# Editing a nanobody against a DUF4258 domain-containing protein

The site on this DUF4258 domain-containing protein posed a problem of mixed chemistry. Much of it lay in loops, where leucine and proline sat among aspartates, lysines and exposed backbone. A binder had to cover the nonpolar surfaces without stripping water from polar groups and leaving them unpaired.

Target sequence: MVAMKFKCTQYFQAVRTRPDRAMIEDDWILRTLQSPDHEVIQADGRIRRWKRIEEREGRYLRVILLPDGETVHNAFFDRRFKL

Starting nanobody (VHH): QVQLVESGGGSVQAGGSLRLSCAASGSTSNIIFTGWYRQAPGKQRELVAAIIKGGRLLYADFVKGRFTISRDNAKNTVYLQMNSLKPEDTAVYYCKANTTTSGWYVRLFDYWGQGTQVTVSS

Here is the predicted structure of the unmutated complex.
């Protein structure tokens, strides 16, 4: 089976090399895309999805998608988010 | 490149209706967002309604069911049906589209129309 990957913006490629983002694994992003715990659509059409990541003490990963619902623009751990 | 042309603006009495059209031309297959914004004099431009790829709809709270956004894919046109118009709806209405490039590493582009005036008198 071929491993799944995701579309992303050039901005995401640049920011994911930052020290605070480099540890975020692609698998965690994929889980968030495929089975989010929560989703909100922003006024500019971008989509926020959150997923609890058990490998990181149950912290919530926030993934920002473009309005196509598939292109990753950003991802980071959201310390403020609570269901 | 995408070009957007708005039409359907004008003057109406309060309680009346207008239908705005936003016709898109050019490389329209990569549009992922089409939205209507409005700007009254001295105010910031604000979202009114939008359609995102996949057909999901957004409405600003002030719409309160009075406006309906829809799309005719054959004509590459997005409509804003505005009912029960109020003087507070007076503004220039703008159409915006977002597009992406193809492939796994995409760029995002914004396109705006020139705007169409809506005037609602009491």
């Amino acid at each position: 089976m071929v491993a799944m990957k995701f579309k992303c913006t050039q901005y995401f490629q640049a920011v994911r090399t930052r020290p605070d983002r480099a540890m975020i694994e692609d698998d965690w992003i994929l889980r968030t895309l495929q089975s989010p715990d929560h989703e909100v659509i922003q006024a500019d059409g971008r989509i926020r999805r959150w997923k609890r990541i058990e490998e990181r003490e149950g912290r919530y990963l926030r993934v920002i998608l473009l309005p196509d619902g598939e292109t990753v623009h950003n991802a980071f751990f959201d310390r403020r988010f609570k269901l | 490149q995408v070009q957007l042309v708005e039409s359907g603006g004008g003057s109406v009495q309060a309680g009346g209706s207008l239908r705005l059209s936003c016709a898109a031309s050019g490389s329209t297959s990569n549009i992922i967002f089409t939205g209507w914004y409005r700007q009254a004099p001295g105010k910031q431009r604000e979202l009114v309604a939008a359609i995102i790829k996949g057909g999901r709809l957004l409405y600003a709270d002030f719409v309160k069911g009075r406006f309906t956004i829809s799309r005719d894919n054959a004509k590459n046109t997005v409509y804003l049906q505005m009912n029960s118009l109020k003087p507070e709806d007076t503004a220039v209405y703008y159409c915006k589209a977002n597009t992406t490039t193809s492939g796994w590493y995409v760029r995002l582009f914004d396109y705006w129309g020139q705007g169409t005036q809506v005037t609602v008198s009491s």

Structures and outcomes were computed, not measured, with each edit judged by how favorable its predicted interface looked. Residues are numbered sequentially along each chain, not by an antibody scheme.

In the starting design, CDR1 and CDR2 lay mainly against target Ile41, Asp44, Gly45 and the Leu66–Asp68 loop. CDR3 ran alongside target Lys5–Gln13, pairing backbone to backbone with Cys8 and Gln10. Each mutant was made from the template, meaning the best design up to that point.

## 1. I52T+S102G+W104L

I52T+S102G+W104L was a far poorer predicted binder than the starting design. In the template, CDR2 Ile52 rested on target Ile41 and Pro67, while CDR3 Ser102 had no consistent partner. Binder Trp104 covered target Lys5, Phe6 and Lys7 and made a backbone hydrogen bond to Cys8. The mutant could not be placed reliably on the target. Losing the broad indole ring was a plausible cause, but the edits were not separated.

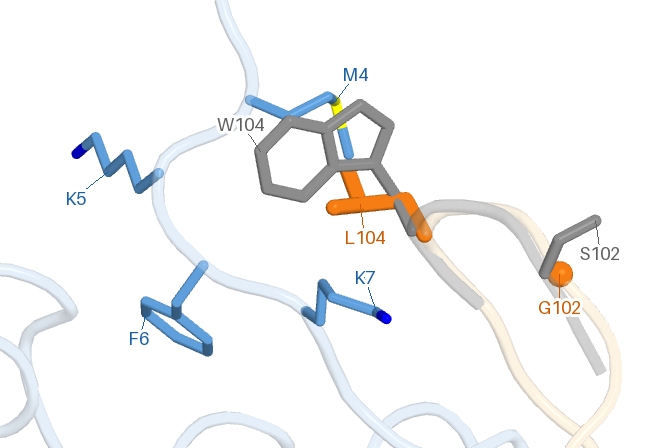
W104L and S102G near target Met4 to Lys7, with old side chains gray, new ones orange and target residues blue. Each close-up shows one of several predicted models, with close polar atoms joined by dashes; the text goes by what most predictions agree on, which may be fewer bonds.

## 2. F33N

With F33N, computed binding went down sharply. CDR1 Phe33 had lain against target Asp44, Gly45 and Pro67, and the mutant gave no trustworthy complex. Asparagine may have been too short to reach across to this surface.

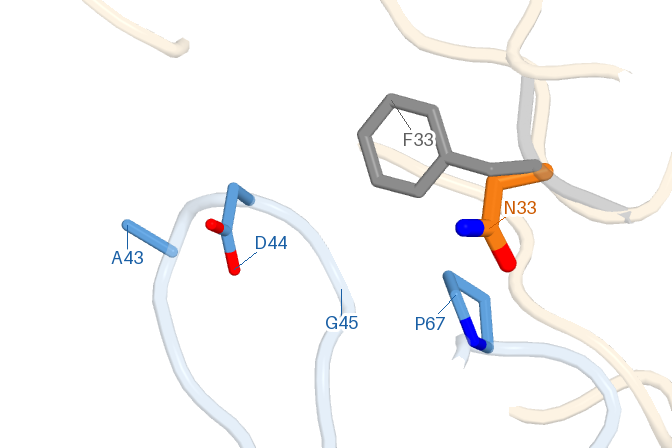
F33N, laid onto the template's pose, with target Ala43, Asp44, Gly45 and Pro67.

## 3. F33R+I52T+G54L

F33R+I52T+G54L was predicted to bind better and became the template. Binder Arg33 traded the phenyl ring's packing for a hydrogen bond to the backbone of target Asp44, a role suited to a long, positive donor near an acidic residue. In CDR2, the smaller Thr52 kept target Pro67 but lost Ile41, and Leu54 reached target Asp68 where glycine had made no lasting contact. Elsewhere, framework Leu47 left target Ala43, and CDR2 Leu58 left target Ile41. No single edit could be credited, although position 33 evidently did not have to be aromatic.

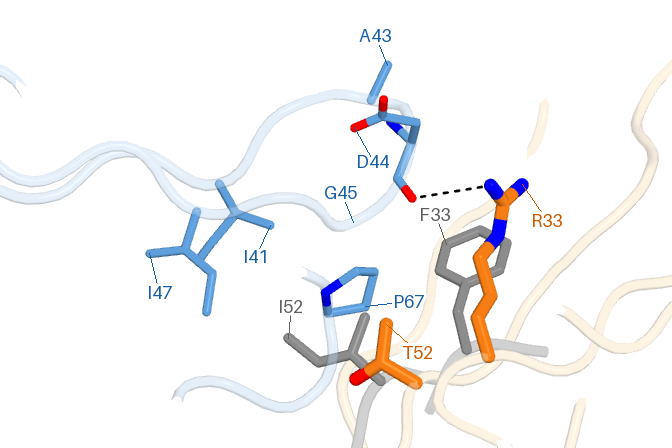
F33R and I52T with target Ile41, Ala43, Asp44, Gly45, Ile47 and Pro67.

## 4. L54M+R56A+Y105W

L54M+R56A+Y105W was predicted to bind far worse than the template. Binder Leu54 had touched target Asp68, CDR2 Arg56 had leaned on target Ile41, and CDR3 Tyr105 had met target Cys8 and Gln13. The mutant's position was too uncertain to assign contacts. Alanine may have uncovered target Ile41, or tryptophan may have crowded the surface around target Gln13.

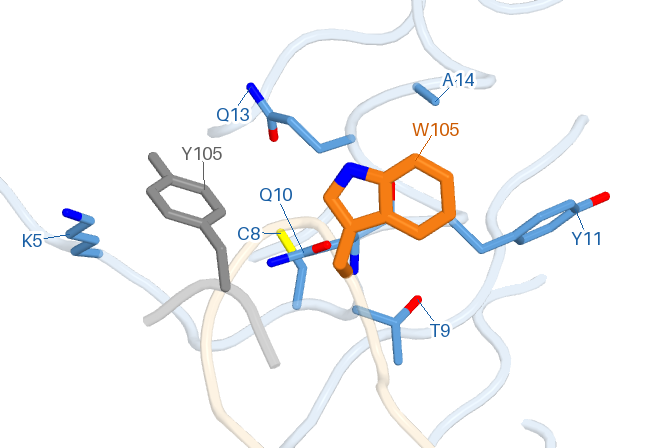
Y105W, laid onto the template's pose, with target Lys5, Cys8 to Tyr11, Gln13 and Ala14.

## 5. I32Y

I32Y made a much poorer predicted binder. CDR1 Ile32 had nestled against target Leu66, Pro67 and Asp68, where its branched hydrocarbon matched the leucine and proline. No dependable arrangement emerged with tyrosine, whose ring was perhaps too bulky for that spot.

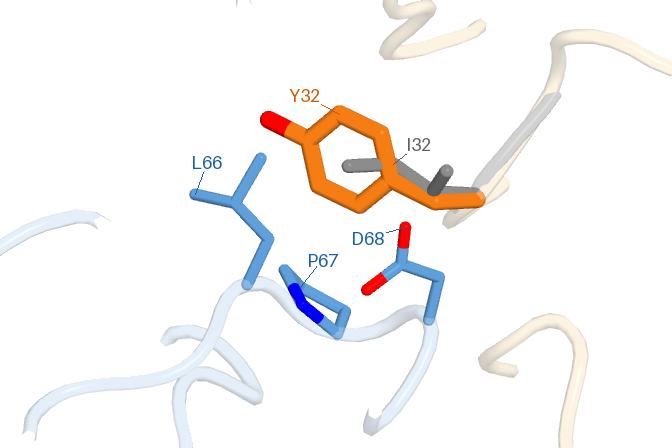
I32Y, laid onto the template's pose, with target Leu66, Pro67 and Asp68.

## 6. Y105I+V106T+R107Q

Y105I+V106T+R107Q left computed binding essentially unchanged, and the template stayed. In CDR3, Ile105 kept target Gln13 but exchanged Cys8 for Gln10. Binder Thr106 retained valine's backbone hydrogen bonds to target Cys8 and Gln10 and its contact with Thr9, and added Lys7. Binder Gln107 lay against target Gln10 and hydrogen-bonded to it, as arginine had, while binder Trp104 shifted from target Lys5 to Met4. The intact backbone pairing may explain the tolerance, though gains and losses could also have cancelled.

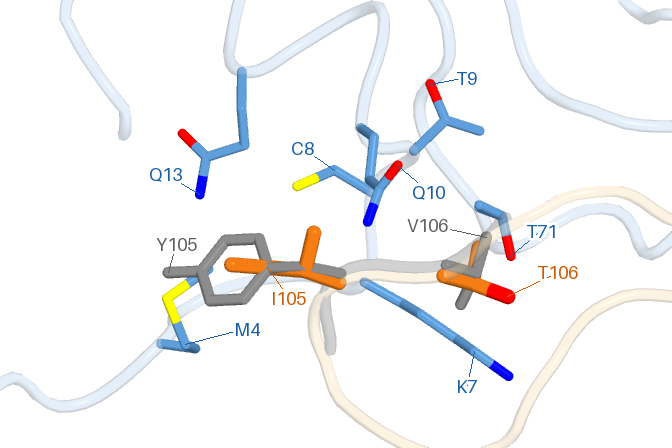
V106T and Y105I with target Met4, Lys7 to Gln10, Gln13 and Thr71.

## 7. N98E

Computed binding went up with N98E, and the edit was carried forward. Neither asparagine nor glutamate at this CDR3 position made a persistent contact with the target, so the contacts did not explain the gain. An effect on loop shape or overall charge was possible.

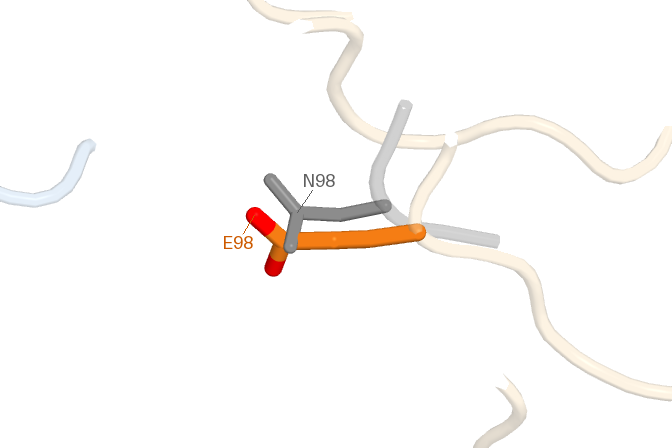
N98E, with no target residue close enough to be drawn.

## 8. I32N

The I32N mutant was predicted to bind much worse. In the current template, binder Ile32 touched target Leu66 and Asp68, whereas the mutant had no well-defined placement. Asparagine is close to isoleucine in size but polar, which suggested that hydrophobic character mattered here as well as fit.

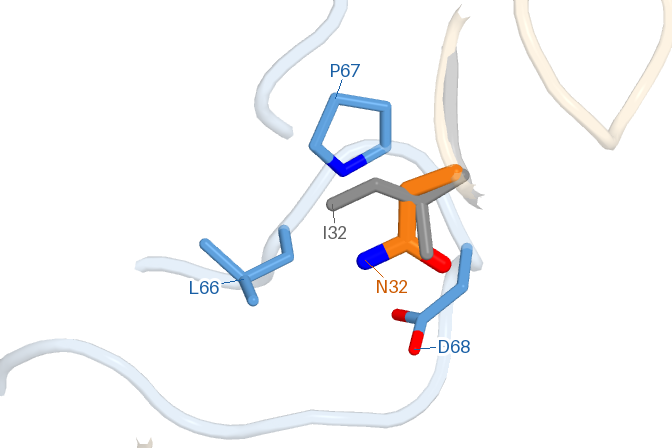
I32N, laid onto the template's pose, with target Leu66, Pro67 and Asp68.

## 9. V106T

On its own, V106T gave a poorer predicted binder. Binder Thr106 again preserved the backbone bonds to target Cys8 and Gln10, stayed against Thr9 and gained Lys7, so no lost contact accounted for the drop. Replacing a methyl with a hydroxyl may have carried a cost in shedding water. In mutant 6, the accompanying edits or the earlier template could have masked that cost.

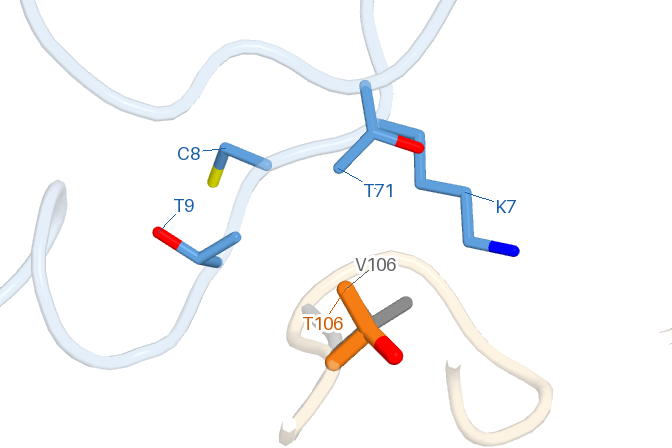
V106T with target Lys7, Cys8, Thr9 and Thr71.

## 10. T100L

T100L lowered computed binding. CDR3 Thr100 had only grazed target Lys7 and Leu66, while leucine settled against target Leu66 and Thr71. The closer packing did not explain the result, although the larger side chain might have strained the binder's loop.

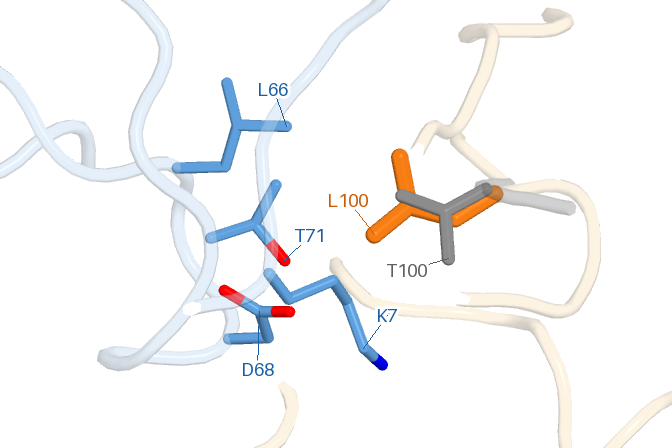
T100L with target Lys7, Leu66, Asp68 and Thr71.

## 11. I32T

I32T was a far poorer predicted binder than the template. Binder Ile32 had rested on target Leu66 and Asp68, and with threonine the complex could not be modelled convincingly. Threonine shares isoleucine's branching but is shorter and polar, so branching alone appeared insufficient.

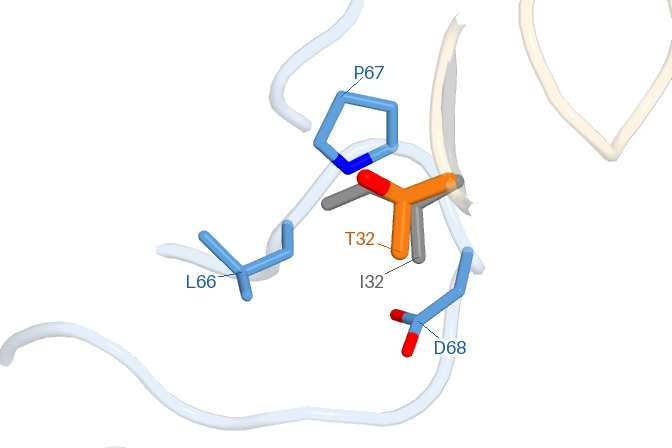
I32T, laid onto the template's pose, with target Leu66, Pro67 and Asp68.

## 12. Y105F

With Y105F, the nanobody was predicted to bind worse. Binder Phe105 met target Cys8 and Gln13 just as tyrosine had, leaving the loss unexplained by contacts. The hydroxyl seemed useful on this ring, though mutant 6 had held level with isoleucine here alongside other edits.

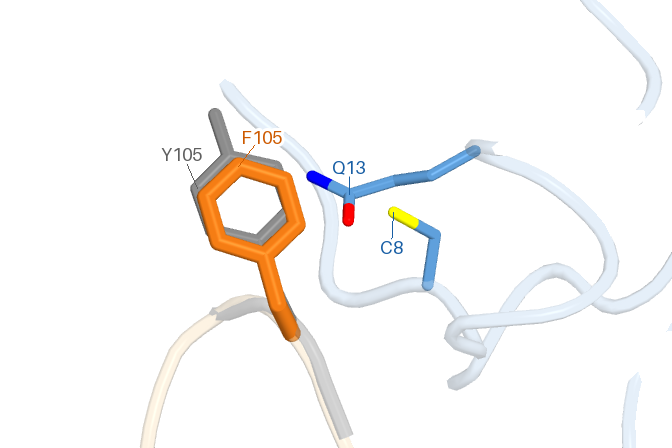
Y105F with target Cys8 and Gln13.

## 13. Y105A+V106L+L108D

Computed binding fell steeply with Y105A+V106L+L108D. In the template's CDR3, Tyr105 covered target Cys8 and Gln13, Val106 paired with the target backbone beside Thr9, and Leu108 brushed target Leu66. The mutant's contacts could not be established. Removing a ring, reshaping the paired residue and placing a charge near the target's leucine could each have contributed.

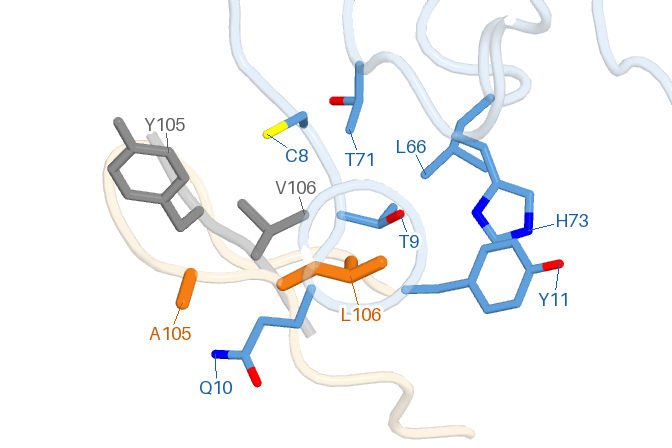
V106L and Y105A, laid onto the template's pose, with target Cys8 to Tyr11, Leu66, Thr71 and His73.

## 14. L54Y+W104V+R107H

L54Y+W104V+R107H produced a much poorer predicted binder. Binder Leu54 had contacted target Asp68, Trp104 had spanned target Lys5 to Cys8, and Arg107 had lain on target Gln10. No reliable binding mode was found. As in mutant 1, a smaller aliphatic side chain replaced the indole, whose flat face suits lysine side chains. That hinted at a role for binder Trp104, but neither mutant isolated it.

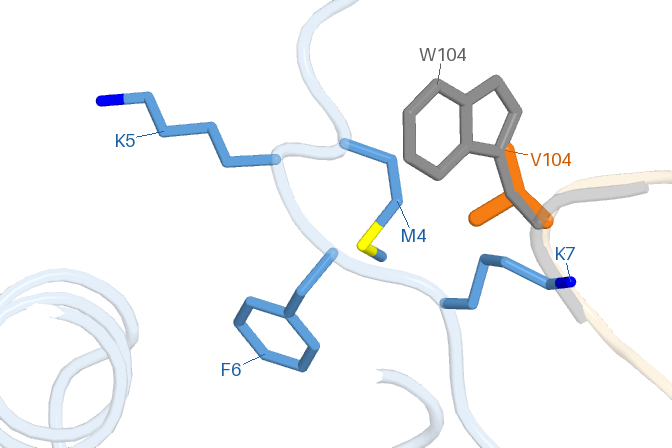
W104V with target Met4, Lys5, Phe6 and Lys7.

## 15. L58N

L58N was a better predicted binder and became the template. CDR2 Leu58 had by now come to rest against target Asp44, setting hydrocarbon beside a charged residue. Binder Asn58 instead hydrogen-bonded to the backbone of target Ala43, and binder Arg33 gained packing against target Asp44 and Pro67. The small amide probably suited this polar turn better and may have let the arginine settle closer.

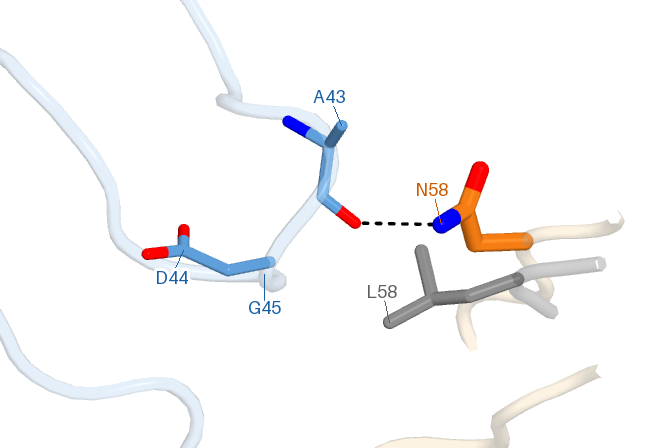
L58N with target Ala43, Asp44 and Gly45.

## 16. I32V+L54N+N58L

I32V+L54N+N58L was predicted to bind far worse. Binder Ile32 had covered target Leu66 to Asp68, Leu54 had met target Asp68, and Asn58 had bonded to target Ala43. The mutant's orientation remained unresolved. Trimming position 32, making 54 polar and undoing the favorable edit at 58 may all have hurt, but their shares were unknown.

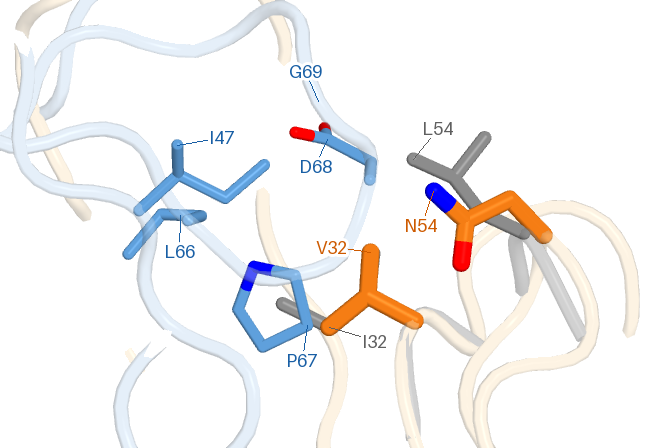
I32V and L54N, laid onto the template's pose, with target Ile47 and Leu66 to Gly69.

## The resulting design

Mutant 15 was the best overall, carrying F33R+I52T+G54L+L58N+N98E. It was a far better predicted binder than the starting design, and its interface was modelled with moderate confidence.

Final sequence: QVQLVESGGGSVQAGGSLRLSCAASGSTSNIIRTGWYRQAPGKQRELVAAITKLGRLNYADFVKGRFTISRDNAKNTVYLQMNSLKPEDTAVYYCKAETTTSGWYVRLFDYWGQGTQVTVSS

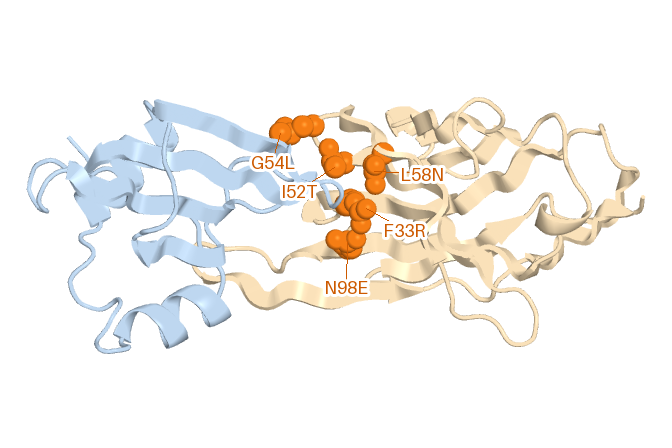
The whole final complex, with the target pale blue, the binder pale orange and side chains that differ from the start as orange spheres.

## What the predictions favored

The clearest preference was for isoleucine at binder position 32, against the target's Leu66–Asp68 loop. Nearby, Thr52, Lys53 and Leu54 of the binder covered target Pro67 and Asp68, and Arg56 covered target Ile41, though none of these was edited alone.

At the target's Ala43–Asp44 turn, the predictions favored side chains able to hydrogen-bond to backbone: asparagine at binder position 58 and, as part of a combined change, a long arginine at 33. Glutamate at binder position 98 helped without a steady contact.

Along target Lys5–Gln13, the favored CDR3 kept its backbone pairing through positions 104 and 106, with nonpolar valine at 106, tyrosine at 105 and probably a broad tryptophan at 104.

The predictions argued most strongly against a bulky aromatic or polar residue at binder position 32 and a short amide at 33. They also disfavored leucine at 100, phenylalanine at 105 and threonine alone at 106, even though those edits preserved or added contacts.